Interface mutations in a minibinder designed against SEC22c

Target, vesicle-trafficking protein SEC22c: MSMILFACVVRVRDGLPFSASTDFYHTQDFLECRRRLKTLASRLAQYPGRGSAQGCDLSIHVSSSGDVACMAICSRQCPAAMAFCFLETLWWEFTASYDTTCIGLASRPYAFLEFDSIIQKVKWHFNYVSSTQMKSSLEKIQEELKFQPPTVLTLEDTDVANGVMNGHAQMHLEPGKWPAVL

Starting 67-residue minibinder: MTLKEILNYYYEFMDREEKGASPEELARFAEEFEDKFYEEYPDEDDPDSEQKRLFIAVYEAFEWVLN

The two are predicted to dock like this:
Amino acid sequence: MSMILFACVVRVRDGLPFSASTDFYHTQDFLECRRRLKTLASRLAQYPGRGSAQGCDLSIHVSSSGDVACMAICSRQCPAAMAFCFLETLWWEFTASYDTTCIGLASRPYAFLEFDSIIQKVKWHFNYVSSTQMKSSLEKIQEELKFQPPTVLTLEDTDVANGVMNGHAQMHLEPGKWPAVL
Amino acid sequence: MTLKEILNYYYEFMDREEKGASPEELARFAEEFEDKFYEEYPDEDDPDSEQKRLFIAVYEAFEWVLN
Repeated sequence: MSMILFACVVRVRDGLPFSASTDFYHTQDFLECRRRLKTLASRLAQYPGRGSAQGCDLSIHVSSSGDVACMAICSRQCPAAMAFCFLETLWWEFTASYDTTCIGLASRPYAFLEFDSIIQKVKWHFNYVSSTQMKSSLEKIQEELKFQPPTVLTLEDTDVANGVMNGHAQMHLEPGKWPAVL
Repeated sequence: MTLKEILNYYYEFMDREEKGASPEELARFAEEFEDKFYEEYPDEDDPDSEQKRLFIAVYEAFEWVLN
């Protein structure tokens, strides 16, 4: 059972995606969350620090510092401290791999494709490895969240959850060649 | 497809997008990429192949652009 379903790293100032996990699900809830995540990515300058948006069965969490933000789609059952520990681990890995010059000069979506393997390794670690090894980090974040809860992320301008988007047709028309996740 | 060929699709897609290619043209290009990959890799039993991981990552980039 996976708590963290999808993650990506984006640029704060314009929402440019740098890399993402290769997870994709055909469920309506996940497709809607992906659209909401993309919209949130374009607004991250408004939401420095930790943010969350709740959906029906899924949540979006964001951790933003400097010009880099990490975003995840998680099960509603995923503890917030786990999600933020995961995101901030990704943030450190990403900023250790790419300096501010590389980040600022990127112009194409998914410019750092190769980082996907690190996203998958960290996601696997948080989904399947015992939390005993992360206990002090999780406790620290849990305490921080008591004093400063995540900002509630809102999408009122772009909440088009009426289901008329062509995402279903697009996924259907790609004849199931993607893994079940895409 | 080789890893280099997969990356060449990424660079060509982005070049076309930057030069003002229509969403319809880009969608056809992405479809061509998908079709070519699966013609050459019909066996989906190899989930760990580096080619398959790179293909998925590049296709995600195309989907991000196309919405």

Binder helix 1 initially lay against the target's R108–Y110 loop and nearby L113, while helix 2 reached target K177. Helix 3 spanned a surface that mixed nonpolar target residues (P17, Y110, W178) with charged ones (R34, K38, D116). All structures and binding effects described here were computed, not measured.

(1) E60F was likely a large improvement in predicted binding. On helix 3, E60 had formed a salt bridge with target R34 and rested against Y110. The phenylalanine touched both and added target F6 and F24, suggesting that this aromatic patch suited a ring better than a charge. The pose shifted, and binder E63 took over the salt bridge. This design became the running best.

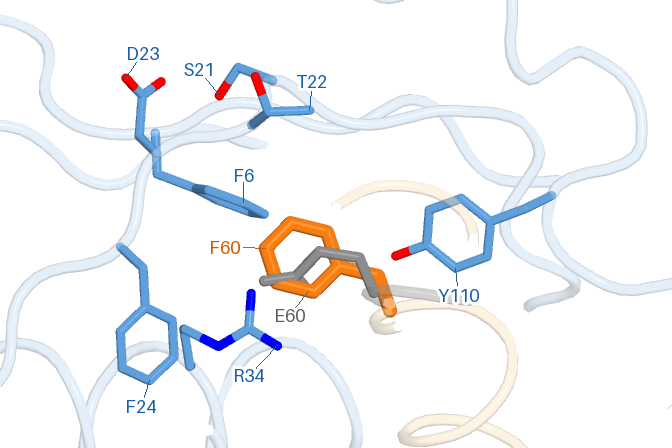
E60F near target F6, F24, R34 and Y110, with the old side chain gray, the new one orange and target residues blue. Here and below, any dashes link polar atoms that lie close in one sampled model; only those that persist from model to model count as bonds in the text.

(2) With E34K in place, predicted binding fell. This helix 2 position lost its faint contact with target M171, and binder Y38 moved from target K177 to P179. A positive charge may have been unwelcome near K177, although the contacts did not establish this. The mutation was dropped.

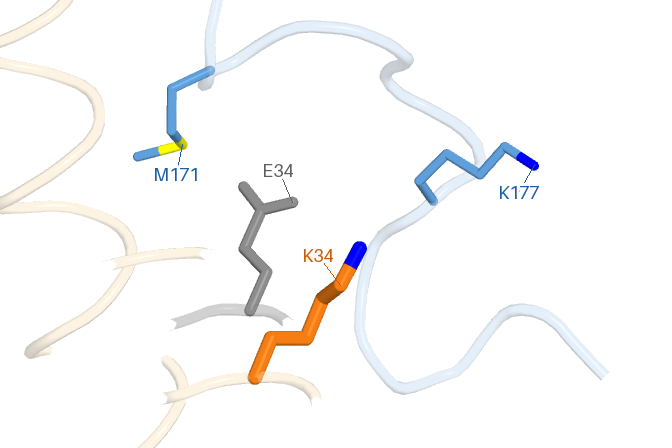
E34K with target M171 and K177.

(3) The M14F change seemed to do little to modelled binding. On helix 1, either side chain lay against target R108 and P109, so the two appeared interchangeable. Binder Y10 gained contact with R108 without evident benefit, and the running best stood.

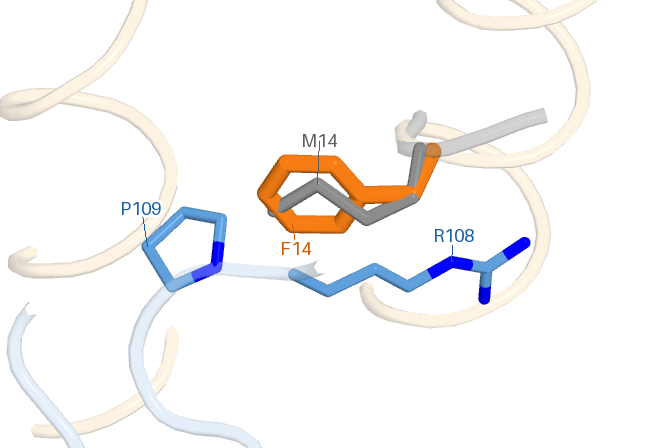
M14F with target R108 and P109.

(4) According to the prediction, F60I+A61R+W64D made the binder far worse at holding the target. The original helix 3 residues had covered target F6, F24, Y110, P17 and P109, among others. The variant could not be placed reliably, leaving its contacts unknown. Removing two aromatic side chains and adding two charges probably spoiled a nonpolar face, but no single mutation could be blamed. All were discarded.

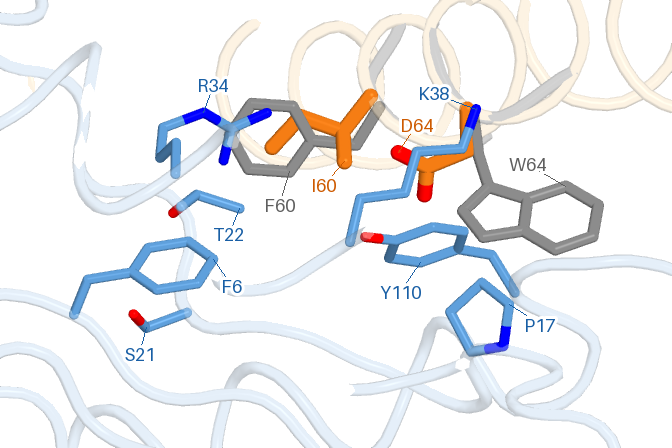
F60I and W64D laid onto the earlier design's pose, with target F6, P17, R34, K38 and Y110.

(5) What Y11E+A57L+Y59M did to computed binding was strengthen it. On helix 1, E11 formed a salt bridge with target R108, which tyrosine had only grazed. On helix 3, L57 fitted against target A20, T22, L113 and D116, where alanine had made little contact. M59 kept target L173 and added W178, giving up the tyrosine's hydrogen bonds to the target backbone. The pose shifted, and binder W64 left target K38. Charge pairing and fuller packing plausibly outweighed the losses, though neither was isolated. This design became the running best.

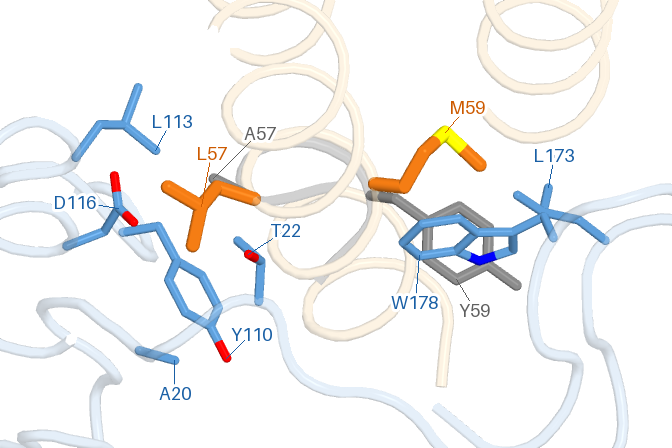
Y59M and A57L with target A20, T22, L113, D116, L173 and W178.

(6) Taken on its own, W64F appeared neutral for predicted binding. The smaller ring on helix 3 retained target P17 and P109 and exchanged L16 for L182, suggesting that tryptophan's full bulk was unnecessary. It was not carried forward.

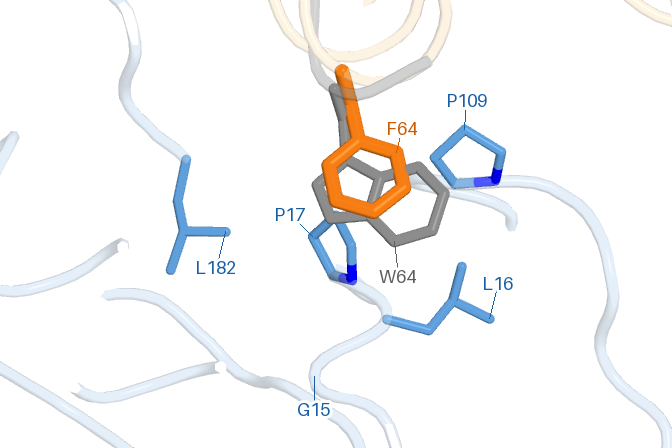
W64F with target L16, P17, P109 and L182.

(7) E31Q was likely a wash for modelled binding. This helix 2 residue went from having no lasting target contact to brushing target K177, so its charge seemed to matter little. The running best was retained.

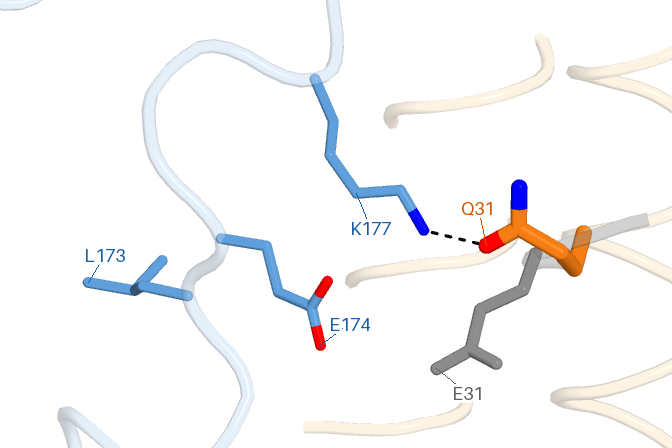
E31Q with target L173, E174 and K177.

(8) With M14F+E44F+I56T in place, predicted binding stayed about level. F14 kept target R108 and P109, and loop position 44 remained off the interface. On helix 3, T56 touched target T22, as isoleucine had, and also W178. Contacts gained near the target's C terminus may have offset those lost at its F6 and P109. The set was not kept.

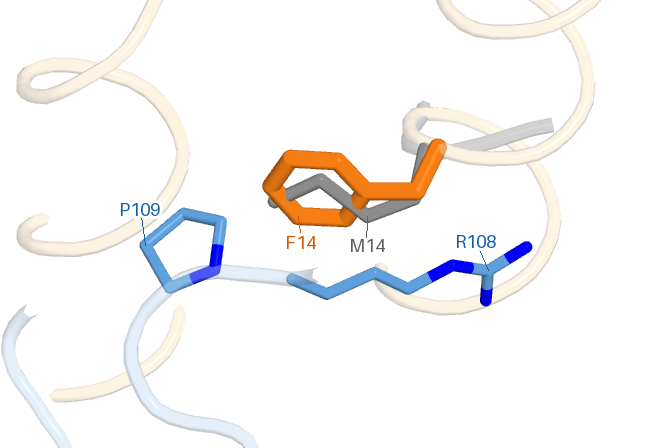
M14F beside target R108 and P109.

(9) The M14F+E31Q+Y38F+W64H combination seemed to make little difference to computed binding. F14 preserved methionine's contacts, while helix 2 positions 31 and 38 remained marginal at most. H64 lost target L16 but held P17 and P109, again suggesting tolerance of a smaller ring. The running best was unchanged.

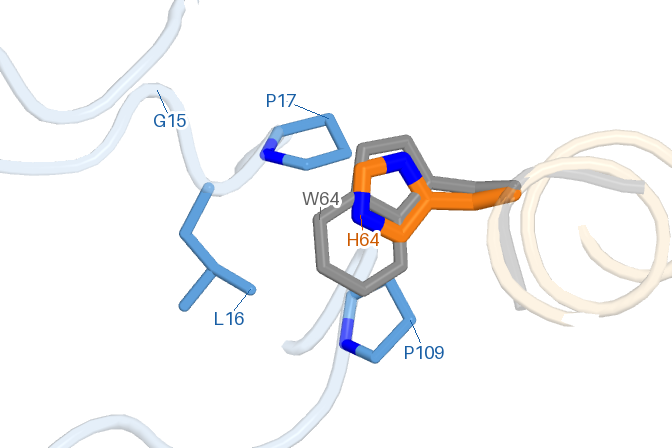
W64H with target L16, P17 and P109.

(10) According to the prediction, D45Q left the binder about as good at holding the target. Neither side chain at this loop position engaged the target consistently. Binder Y38, K52 and F55 picked up target P179 with no apparent benefit, and the mutation was set aside.

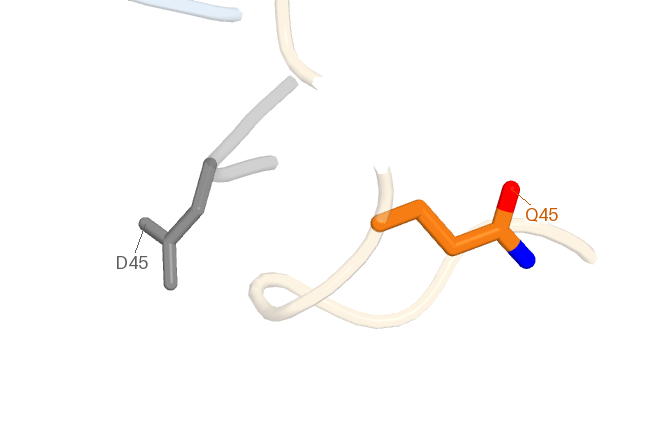
D45Q with the old binder laid onto the new pose and no target residue near enough to draw.

(11) What P23K did to predicted binding was leave it much as it was. Both proline and lysine sat outside the interface on helix 2, which probably explained the indifference. The running best kept proline.

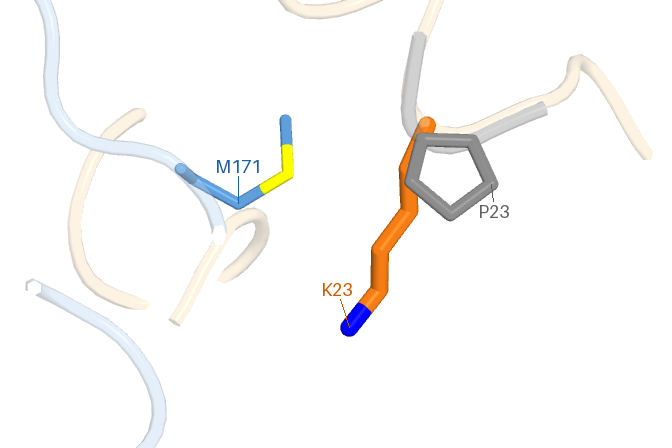
P23K with target M171.

(12) Taken together, Y38W+F55I+I56F+L57T appeared to disfavor modelled binding. Position 38 stayed peripheral. On helix 3, position 55 lost target W178, while F56 reached it and retained T22. Compared with leucine, T57 gave up target A20, T22 and D116, keeping L113 and adding Y110. Binder E11 also lost its salt bridge. Thinner packing at positions 55 and 57 was a plausible cause, though not tested separately. The set was rejected.

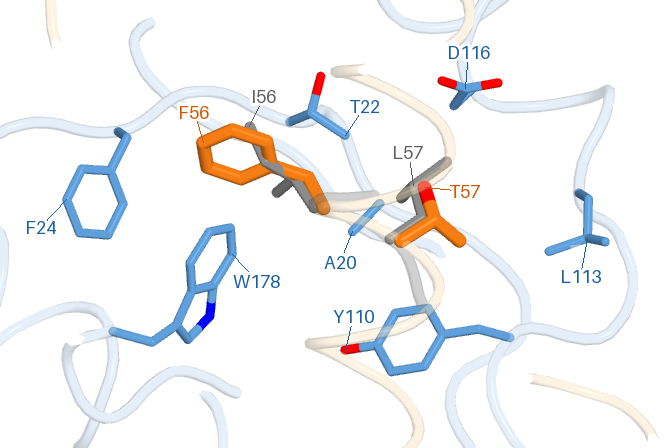
L57T and I56F with target A20, T22, Y110, L113, D116 and W178.

(13) E11D+A27E+Y38F+E44F was likely a wash for predicted binding. The shorter D11 preserved the salt bridge to target R108, and E27 on helix 2 only skimmed target H168. F38 settled against target W178, and position 44, previously free, reached W178 and V181. These added contacts brought no clear gain, so the running best stood.

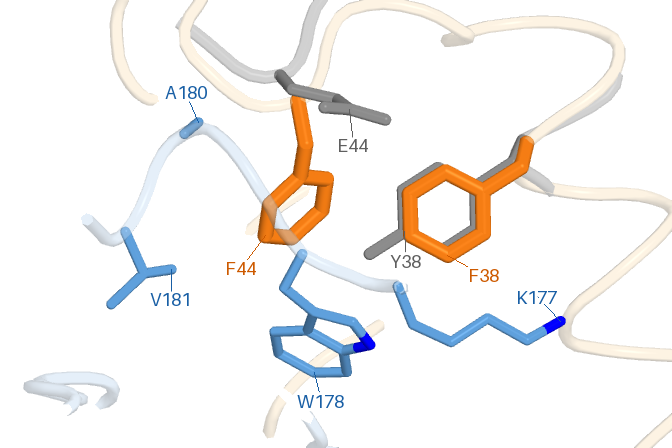
E44F and Y38F with target K177, W178 and V181, the old binder laid onto the new pose.

(14) With E11G+E34D+A61L in place, computed binding fell sharply. G11 lost the salt bridge to target R108, although binder D15 formed one. D34 still touched target W178 but lacked glutamate's hydrogen bond to its backbone. L61 met target P109 and Y110, as alanine had, yet the pose shifted and binder F60, E63 and V65 lost contacts. The larger residue may have wedged helix 3 away, but the mutations' effects could not be separated. None was kept.

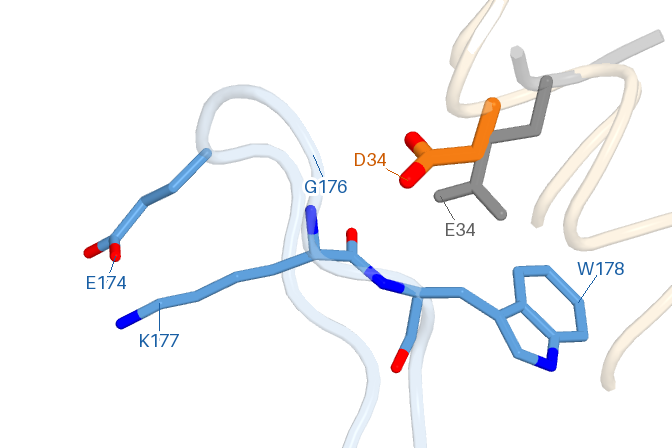
E34D with target G176, K177 and W178.

(15) The M14F+Y38F+E44F+W64E combination seemed to help predicted binding. E64 lost target L16, kept P17 and P109, and formed a salt bridge with K38. F14 stayed against target R108 and P109, while F38 and F44 reached target V181 and L182, respectively. Binder D15 also paired with R108. All three phenylalanines had appeared in neutral designs, which pointed toward E64, although a joint effect remained possible. This design became the running best.

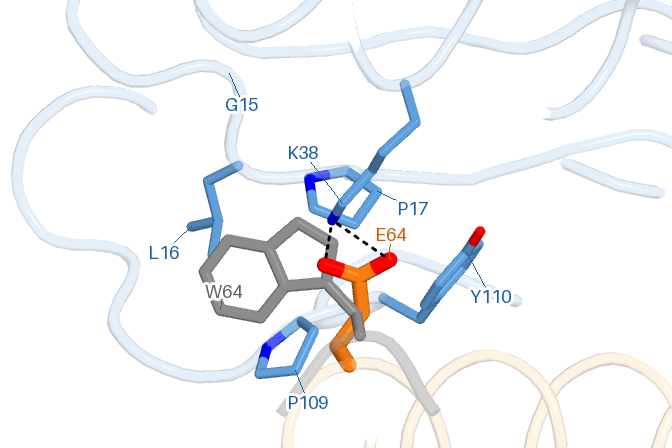
W64E with target L16, P17, K38 and P109.

Design 15 was the best overall and was predicted to bind far better than the start. It carried Y11E+M14F+Y38F+E44F+A57L+Y59M+E60F+W64E.

Final sequence: MTLKEILNYYEEFFDREEKGASPEELARFAEEFEDKFFEEYPDFDDPDSEQKRLFILVMFAFEEVLN

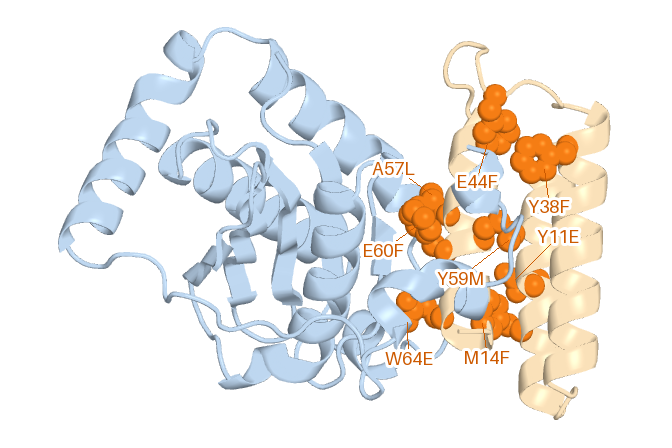
The final complex, with the target pale blue, the binder pale orange and side chains that differ from the start as orange spheres.

The predictions favored a nonpolar face on binder helix 3 with charged partners at its edges. Phenylalanine at position 60, against target Y110 and R34, had the clearest support. Combined mutations suggested a leucine-sized hydrophobe at 57 and a small residue at 61, while binder F55, I56 and M59 gathered around target W178. Position 64 tolerated several rings, but the best design used glutamate there to pair with target K38, just as binder R53 paired with target D116.

Outside helix 3, the favored design offered target R108 acidic partners at positions 11, 15 and 18, with glutamate or aspartate serving at 11. Binder Y10 and E34 formed hydrogen bonds to the target backbone, and position 14 accepted methionine or phenylalanine. Mutations at peripheral positions 23, 31 and 45 achieved little. The predictions disfavored lysine at 34, along with combinations that stripped aromatic or hydrophobic bulk from helix 3 or enlarged position 61.